User: How does a nanobody grip a site where acidic side chains surround a small hydrophobic patch? The target is a DUF6894 domain-containing protein from Phyllobacterium.

Target sequence: MPLFRFVFDEGEGLDAITPIAFPDHEAAIDAAHKAAKESLIDAVIEGYDPTTWVVRIYNEPGELLKTIFVSDLLRTKTE

Starting nanobody: QVQLQESGGGLVQAGGSLRLSCAASGHTSSLKIMGWFRQAPGKEREFVGAIALSVGFTSYADSVKDRFTISRDNAKNTVYLEMNNLKPEDTAVYYCAAARFLSYRFANQERYDYWGQGTQVTVSS

A model of the two together, with the target as the first chain:
């Protein structure tokens, strides 16, 4: 299975995530989307502002496959 | 309301291996991250590695990358630290930590809500 690299940008610097194998880029992107949504929910509960957070997904050669803006996971109205 | 208990520490020769365990009890359904920090005498506590419990993403400090592996058993609310090719500079008290907040700033100690009492690892030359 191909390896993917994930970068979660929460401000203040980055911690490297171990590259992870997924069947394809769709599976990798789905995993990142799930992780971003969970992180968003937790951030709100814990009193953090996640509106500038971004997740980037790269393939093994280092090509950018997807950028997830955490603010896009919010509805246009605050729920 | 969560307690963490480390086990598996001890004395080992350089080049050897140890496996640490951290069992969580109490309100464990709230936990999102579990990880390991260590503190050598006279030094500040430093990040070793962590795992996001739901998706399994891991991060390691550069000094232990490729030698240490974190795994989880969510059914037992336990994480493990497998330490291979141990070096004298790995000697420290190893602490398990857990967070309710899924943050990918894994090394940020302030994000961790619960801490174990630590287990000693001593690597002799």
């Amino acid at each position: 299975m191909p390896l993917f690299r994930f970068v979660f940008d929460e401000g203040e610097g980055l911690d490297a995530i171990t590259p992870i194998a997924f069947p394809d880029h769709e599976a990798a992107i789905d995993a990142a989307h799930k992780a971003a949504k969970e992180s968003l929910i937790d951030a709100v509960i814990e009193g953090y502002d996640p509106t500038t957070w971004v997740v980037r997904i790269y393939n093994e050669p280092g090509e950018l496959l997807k950028t997830i803006f955490v603010s896009d996971l919010l509805r246009t109205k605050t729920e | 309301q969560v307690q963490l208990q480390e086990s598996g520490g001890g004395l080992v020769q350089a080049g050897g291996s140890l496996r640490l365990s951290c069992a969580a009890s109490g309100h464990t359904s709230s936990l999102k991250i579990m990880g390991w920090f260590r503190q050598a005498p006279g030094k500040e506590r430093e990040f070793v590695g962590a795992i996001a419990l739901s998706v399994g993403f891991t991060s390691y400090a550069d000094s232990v990358k490729d030698r240490f592996t974190i795994s989880r058993d969510n059914a037992k609310n336990t994480v493990y630290l497998e330490m291979n090719n141990l070096k004298p500079e790995d000697t420290a008290v190893y602490y398990c930590a857990a967070a309710r907040f899924l943050s990918y700033r894994f090394a940020n100690q302030e994000r961790y809500d619960y801490w174990g009492q630590g287990t000693q690892v001593t690597v002799s030359s």

Expert: It has to cover the nonpolar surface without stripping water from carboxylates and leaving them unpartnered. The target presents F6 and F8 on a strand, E38, D42 and E46 on a helix, and E10, E12, D15 and I17 in loops. The nanobody meets them mostly with CDR2 and CDR3. Numbering is sequential along each chain, not an antibody scheme. All structures and binding effects here are computed, not measured.

User: What happens with the binder mutations F101->V and F106->T, both in CDR3?

Expert: They bring a large predicted loss. F101 lies against target D42, A43, E46, Y48 and W53, whereas valine no longer reaches A43 or W53. T106 keeps the backbone hydrogen bond to target D15 and adds another. Poorer filling at 101 is a plausible cause, but the pair's effects cannot be separated. The starting design remains the running best.

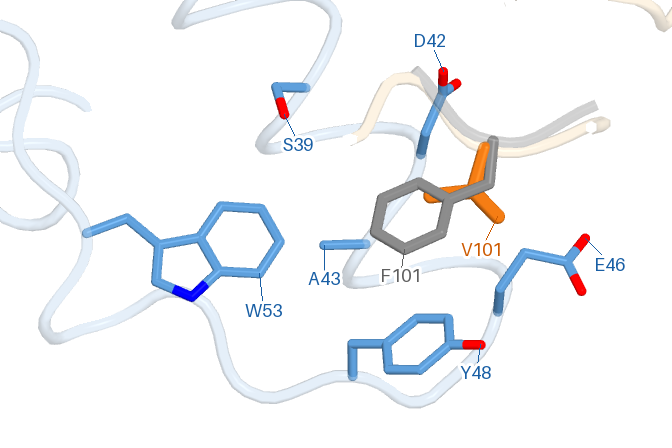
F101->V is shown near target A43, Y48 and W53, with the old side chain gray, the new one orange and target residues blue. Only one of the repeated predictions is pictured each time, with dashes for its possible hydrogen bonds; a bond that most other predictions lack is treated as absent in the text.

User: And S54->R in CDR2, together with F101->M?

Expert: The modelled interface improves, making this variant the running best. R54 turns a hydrogen bond with target E38 into a salt bridge. M101, long and flexible, keeps the ring's contacts except W53, while binder V55 slips off target A35. This comparison cannot tell which mutation is responsible.

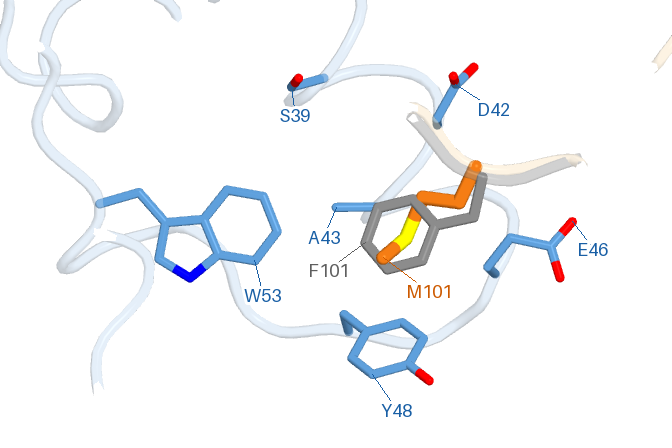
F101->M is shown with target D42, A43, E46, Y48 and W53.

User: What about A107->S in CDR3?

Expert: Predicted affinity is essentially unchanged, so alanine stays. The backbone already hydrogen-bonds to target D15, and serine adds a further bond to it. That may only replace one that water would otherwise supply.

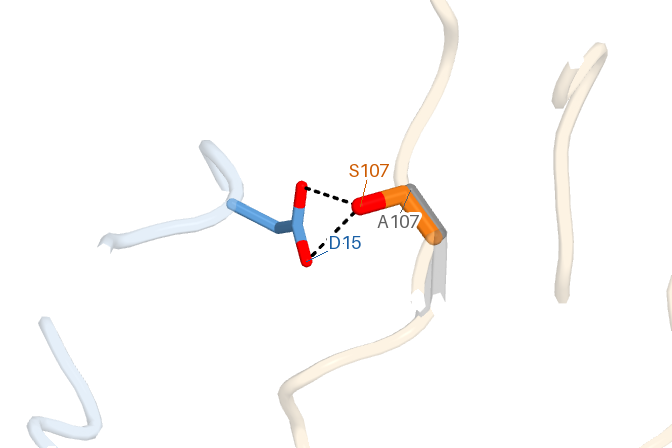
A107->S is shown beside target D15.

User: How does R54->Y fare alongside R111->M in CDR3?

Expert: Much less likely to bind, by the model, and neither is kept. Y54 has no lasting target contact in place of the E38 salt bridge, and M111 only grazes target Y48, where arginine rested. Binder K32 also loses its salt bridge to E38, and F57 and R105 each give up a contact. Removing positive charge opposite an acidic surface probably hurts, though either mutation could dominate.

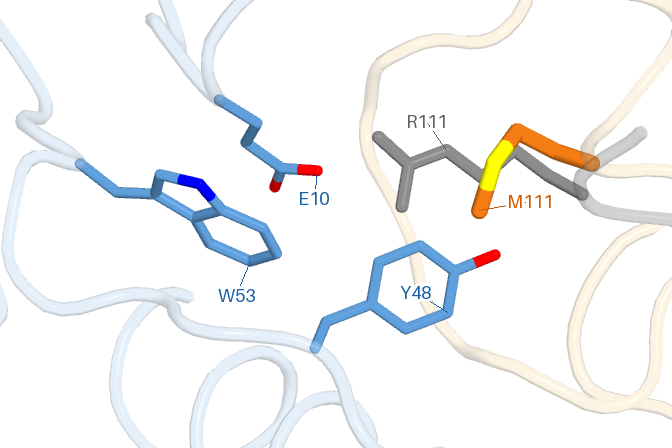
R111->M is shown with target E10, Y48 and W53.

User: What does F106->Y do?

Expert: It is computed to be unfavorable, so phenylalanine stays. Both rings touch target I17, and the backbone bond to D15 persists. Elsewhere, binder F57 loses target F8, while M101 picks up W53 and Y104 picks up A35. These mixed shifts offer no clear explanation.

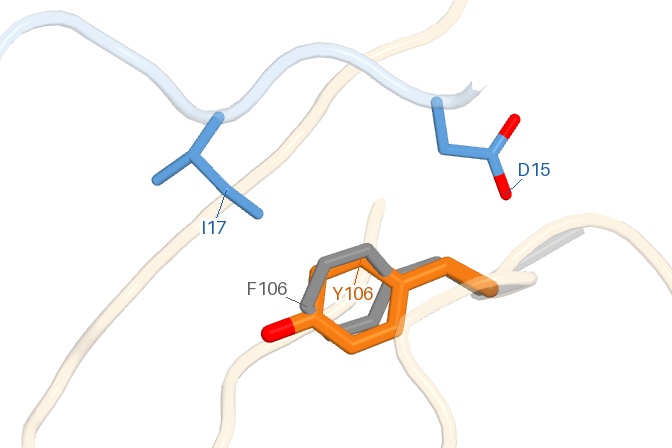
F106->Y is shown with target D15 and I17.

User: And F57->L in CDR2?

Expert: Predicted affinity is lower, and the mutation is dropped. F57 spans target F6, F8, I17 and I20, but leucine touches only the isoleucines. Being hydrophobic seems insufficient here without the reach to meet the target's aromatic rings.

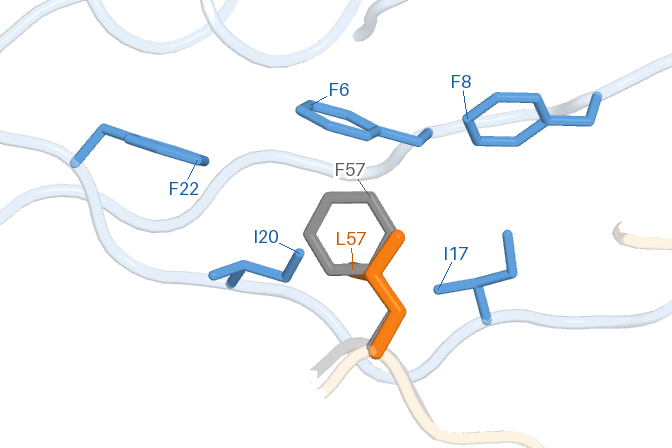
F57->L is shown among target F6, F8, I17, I20 and F22.

User: What comes of R105->D in CDR3?

Expert: The modelled interface deteriorates sharply, and no reliable binding pose emerges. R105 lies along target E10, E12 and G13, hydrogen-bonds to the backbone of G11 and E12, and forms a salt bridge with D15. Aspartate cannot donate those bonds and would presumably be repelled by this acidic loop. Arginine stays.

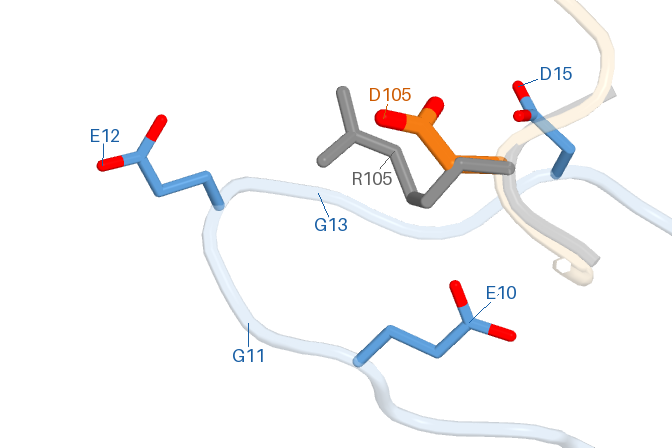
R105->D is shown near target E10, E12 and D15, with the variant laid onto the earlier design's pose.

User: How about Y104->S, next door?

Expert: The predicted loss is large, and the model cannot place the nanobody with confidence. Y104 rests its ring on target F8 and I17 while its backbone bonds to E10. Serine could in principle keep that bond, so the missing nonpolar bulk is the likelier problem. The running best is unchanged.

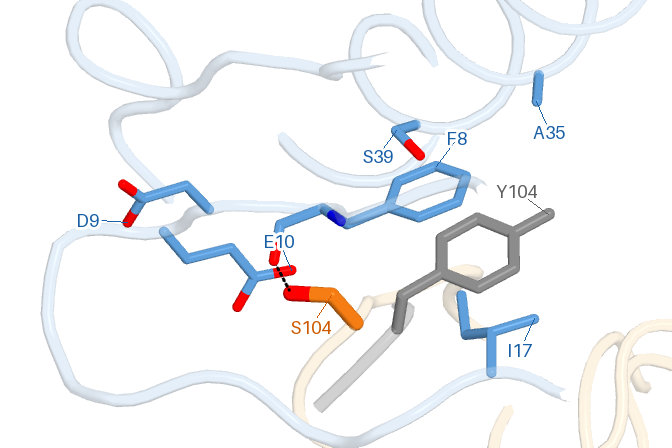
Y104->S is shown with target F8, E10, I17 and A35.

User: What if A107->S is combined with A99->S, also in CDR3?

Expert: The pair is computed to be roughly neutral and is not carried forward. Neither residue at 99 holds a contact with the target, and S107 again adds a bond to D15. Binder M101 gains target W53 while F106 loses I17, with no evident net benefit.

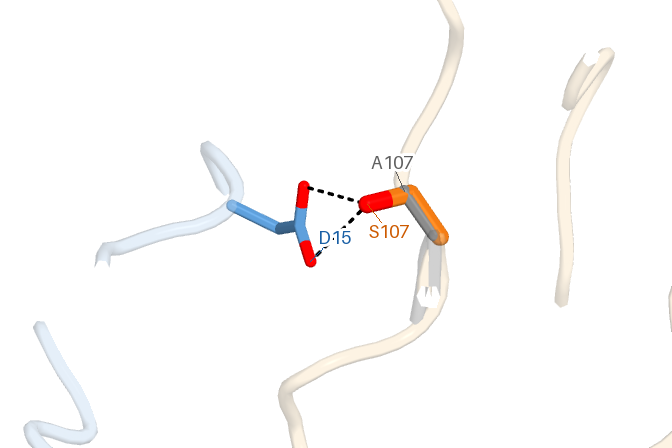
A107->S is shown next to target D15.

User: And Y104->P?

Expert: This variant is less likely to bind, by the model, and is set aside. Proline touches target F8, D9, E10 and W53, but misses I17 and lacks the amide hydrogen for a backbone bond to E10. Binder L102 and S103 lose hydrogen bonds to target S39 and E10, and F57 trades F8 for A35. New contacts by R100 and M101 apparently do not make up for the disturbed loop.

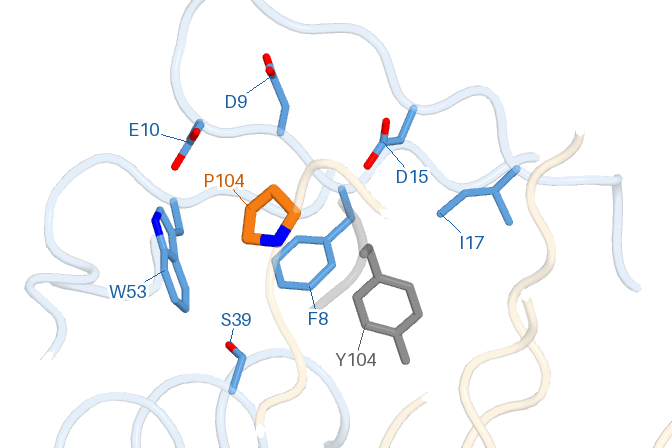
P104 from Y104->P is shown with target F8, D9, E10, I17 and W53.

User: What does Y104->F do?

Expert: It gives a predicted gain and becomes the running best. Phenylalanine keeps the contacts with target F8 and I17 and the backbone bond to E10. Binder L102 now reaches target A35, while F106 leaves I17. Tyrosine's hydroxyl had no evident partner, so removing it may spare the cost of burying a polar group.

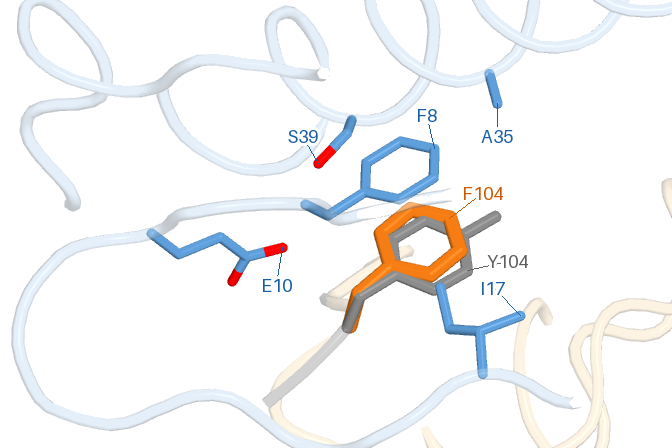
Y104->F is shown with target F8, E10, I17 and A35.

User: What happens on going back with R54->S?

Expert: The modelled interface holds about level, and R54 is retained. The salt bridge to target E38 reverts to a hydrogen bond, and binder K32 shifts its packing from E38 to D42. The charge at 54 thus seems dispensable. That points to M101 as the source of the earlier paired gain, although the background now includes F104.

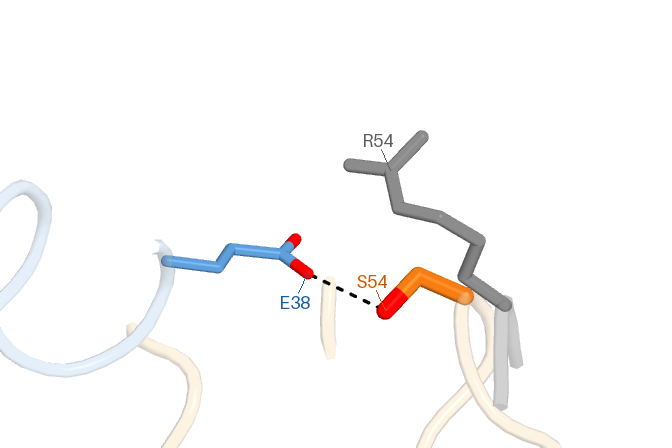
R54->S is shown beside target E38.

User: And S59->V in CDR2?

Expert: Predicted affinity is far lower, so serine stays. Its hydroxyl hydrogen-bonds to the backbone of target A16, whereas valine merely presses against D15 and I17. A branched, nonpolar group probably leaves that backbone unpartnered and crowds the aspartate.

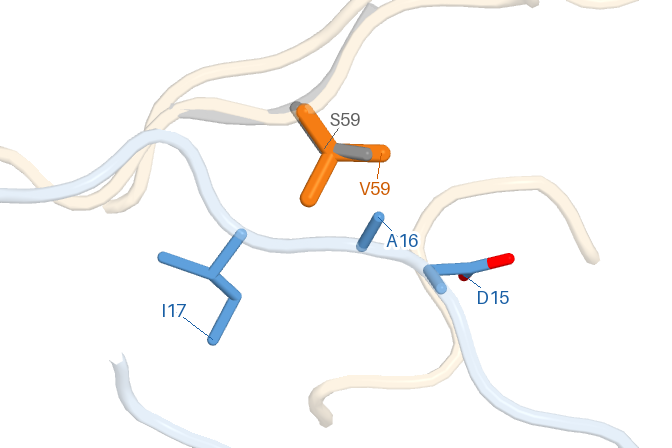
S59->V is shown with target D15, A16 and I17.

User: What about L102->F with F104->H in CDR3?

Expert: Together they are computed to be strongly unfavorable, with no dependable pose, and neither is kept. L102 fits against target A35, E38 and S39, its backbone bonding to S39 and D42, so a larger ring might pry it off the helix. Histidine would put a polar ring where F104 meets F8 and I17. Either could be to blame.

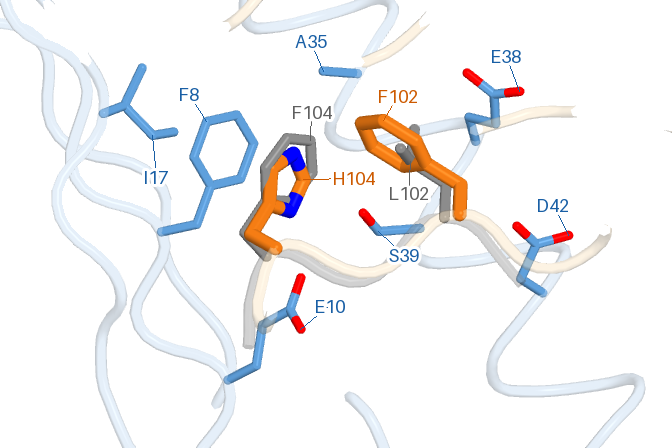
L102->F and F104->H are shown with target F8, I17, A35, E38 and S39.

User: How does V55->W in CDR2 fare?

Expert: The nanobody is more likely to bind, by the model, and this is the new running best. Valine has no stable target contact by now, while tryptophan covers A31, K34 and A35 and hydrogen-bonds to E38. The small alanines seem to leave room for a broad ring whose NH suits the nearby carboxylate. Meanwhile, binder F106 takes over from F104 against target I17.

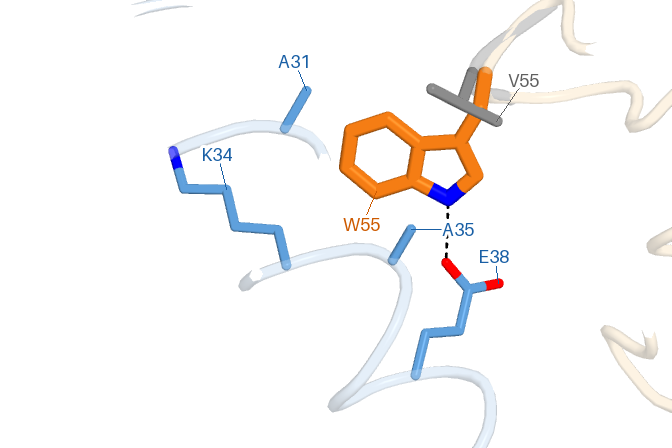
V55->W is shown with target A31, K34, A35 and E38.

User: And E110->Y in CDR3?

Expert: There is no appreciable predicted gain or loss, so glutamate stays. E110 only brushes target Y48, and tyrosine finds no lasting contact. The position probably lies too far out to matter much.

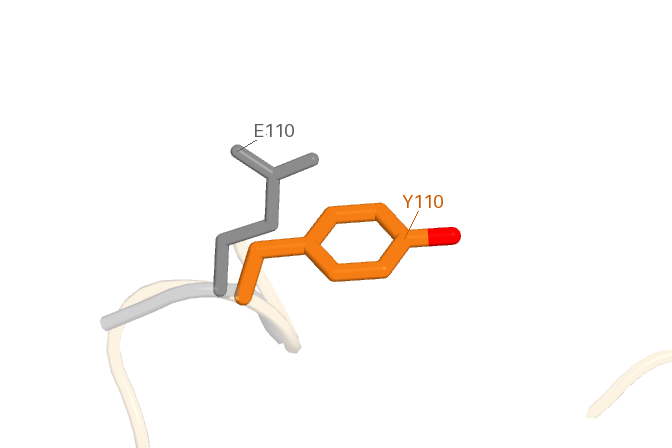
E110->Y is shown, with no target residue close enough to be drawn.

User: Which design is best overall?

Expert: The one carrying S54->R, V55->W, F101->M and Y104->F. Its interface is confidently modelled, and its predicted affinity is much higher than the starting nanobody's.

Final sequence: QVQLQESGGGLVQAGGSLRLSCAASGHTSSLKIMGWFRQAPGKEREFVGAIALRWGFTSYADSVKDRFTISRDNAKNTVYLEMNNLKPEDTAVYYCAAARMLSFRFANQERYDYWGQGTQVTVSS

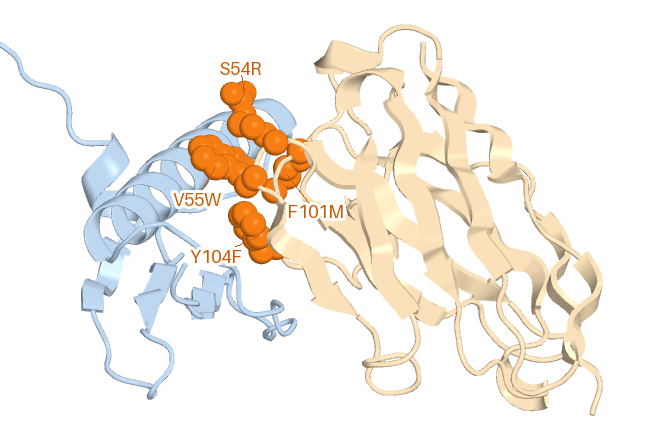
The whole final complex is shown with the target pale blue, the binder pale orange and the side chains that differ from the start as orange spheres.

User: So what does this target want from a binder?

Expert: The predictions favor phenylalanines at binder 57 and 104 over the patch around target F8, tryptophan at 55 against the helix, and probably methionine at 101 beside Y48 and W53. Around these, they favor R105 facing the acidic loop and a small hydroxyl at 59 for the backbone of A16.

The modelled interface also uses salt bridges from binder K32 to target E38 and D42, R100 to E46, and R111 to E10, plus backbone bonds from T58, L102, F104, F106 and A107. These are not tested in isolation. Position 54 accepts serine or arginine, and the mutations tried at 99, 107 and 110 matter little.

By the model, a binder should avoid negative charge at 105, valine at 59, leucine at 57, serine or proline at 104, and a ring hydroxyl at 104 or 106.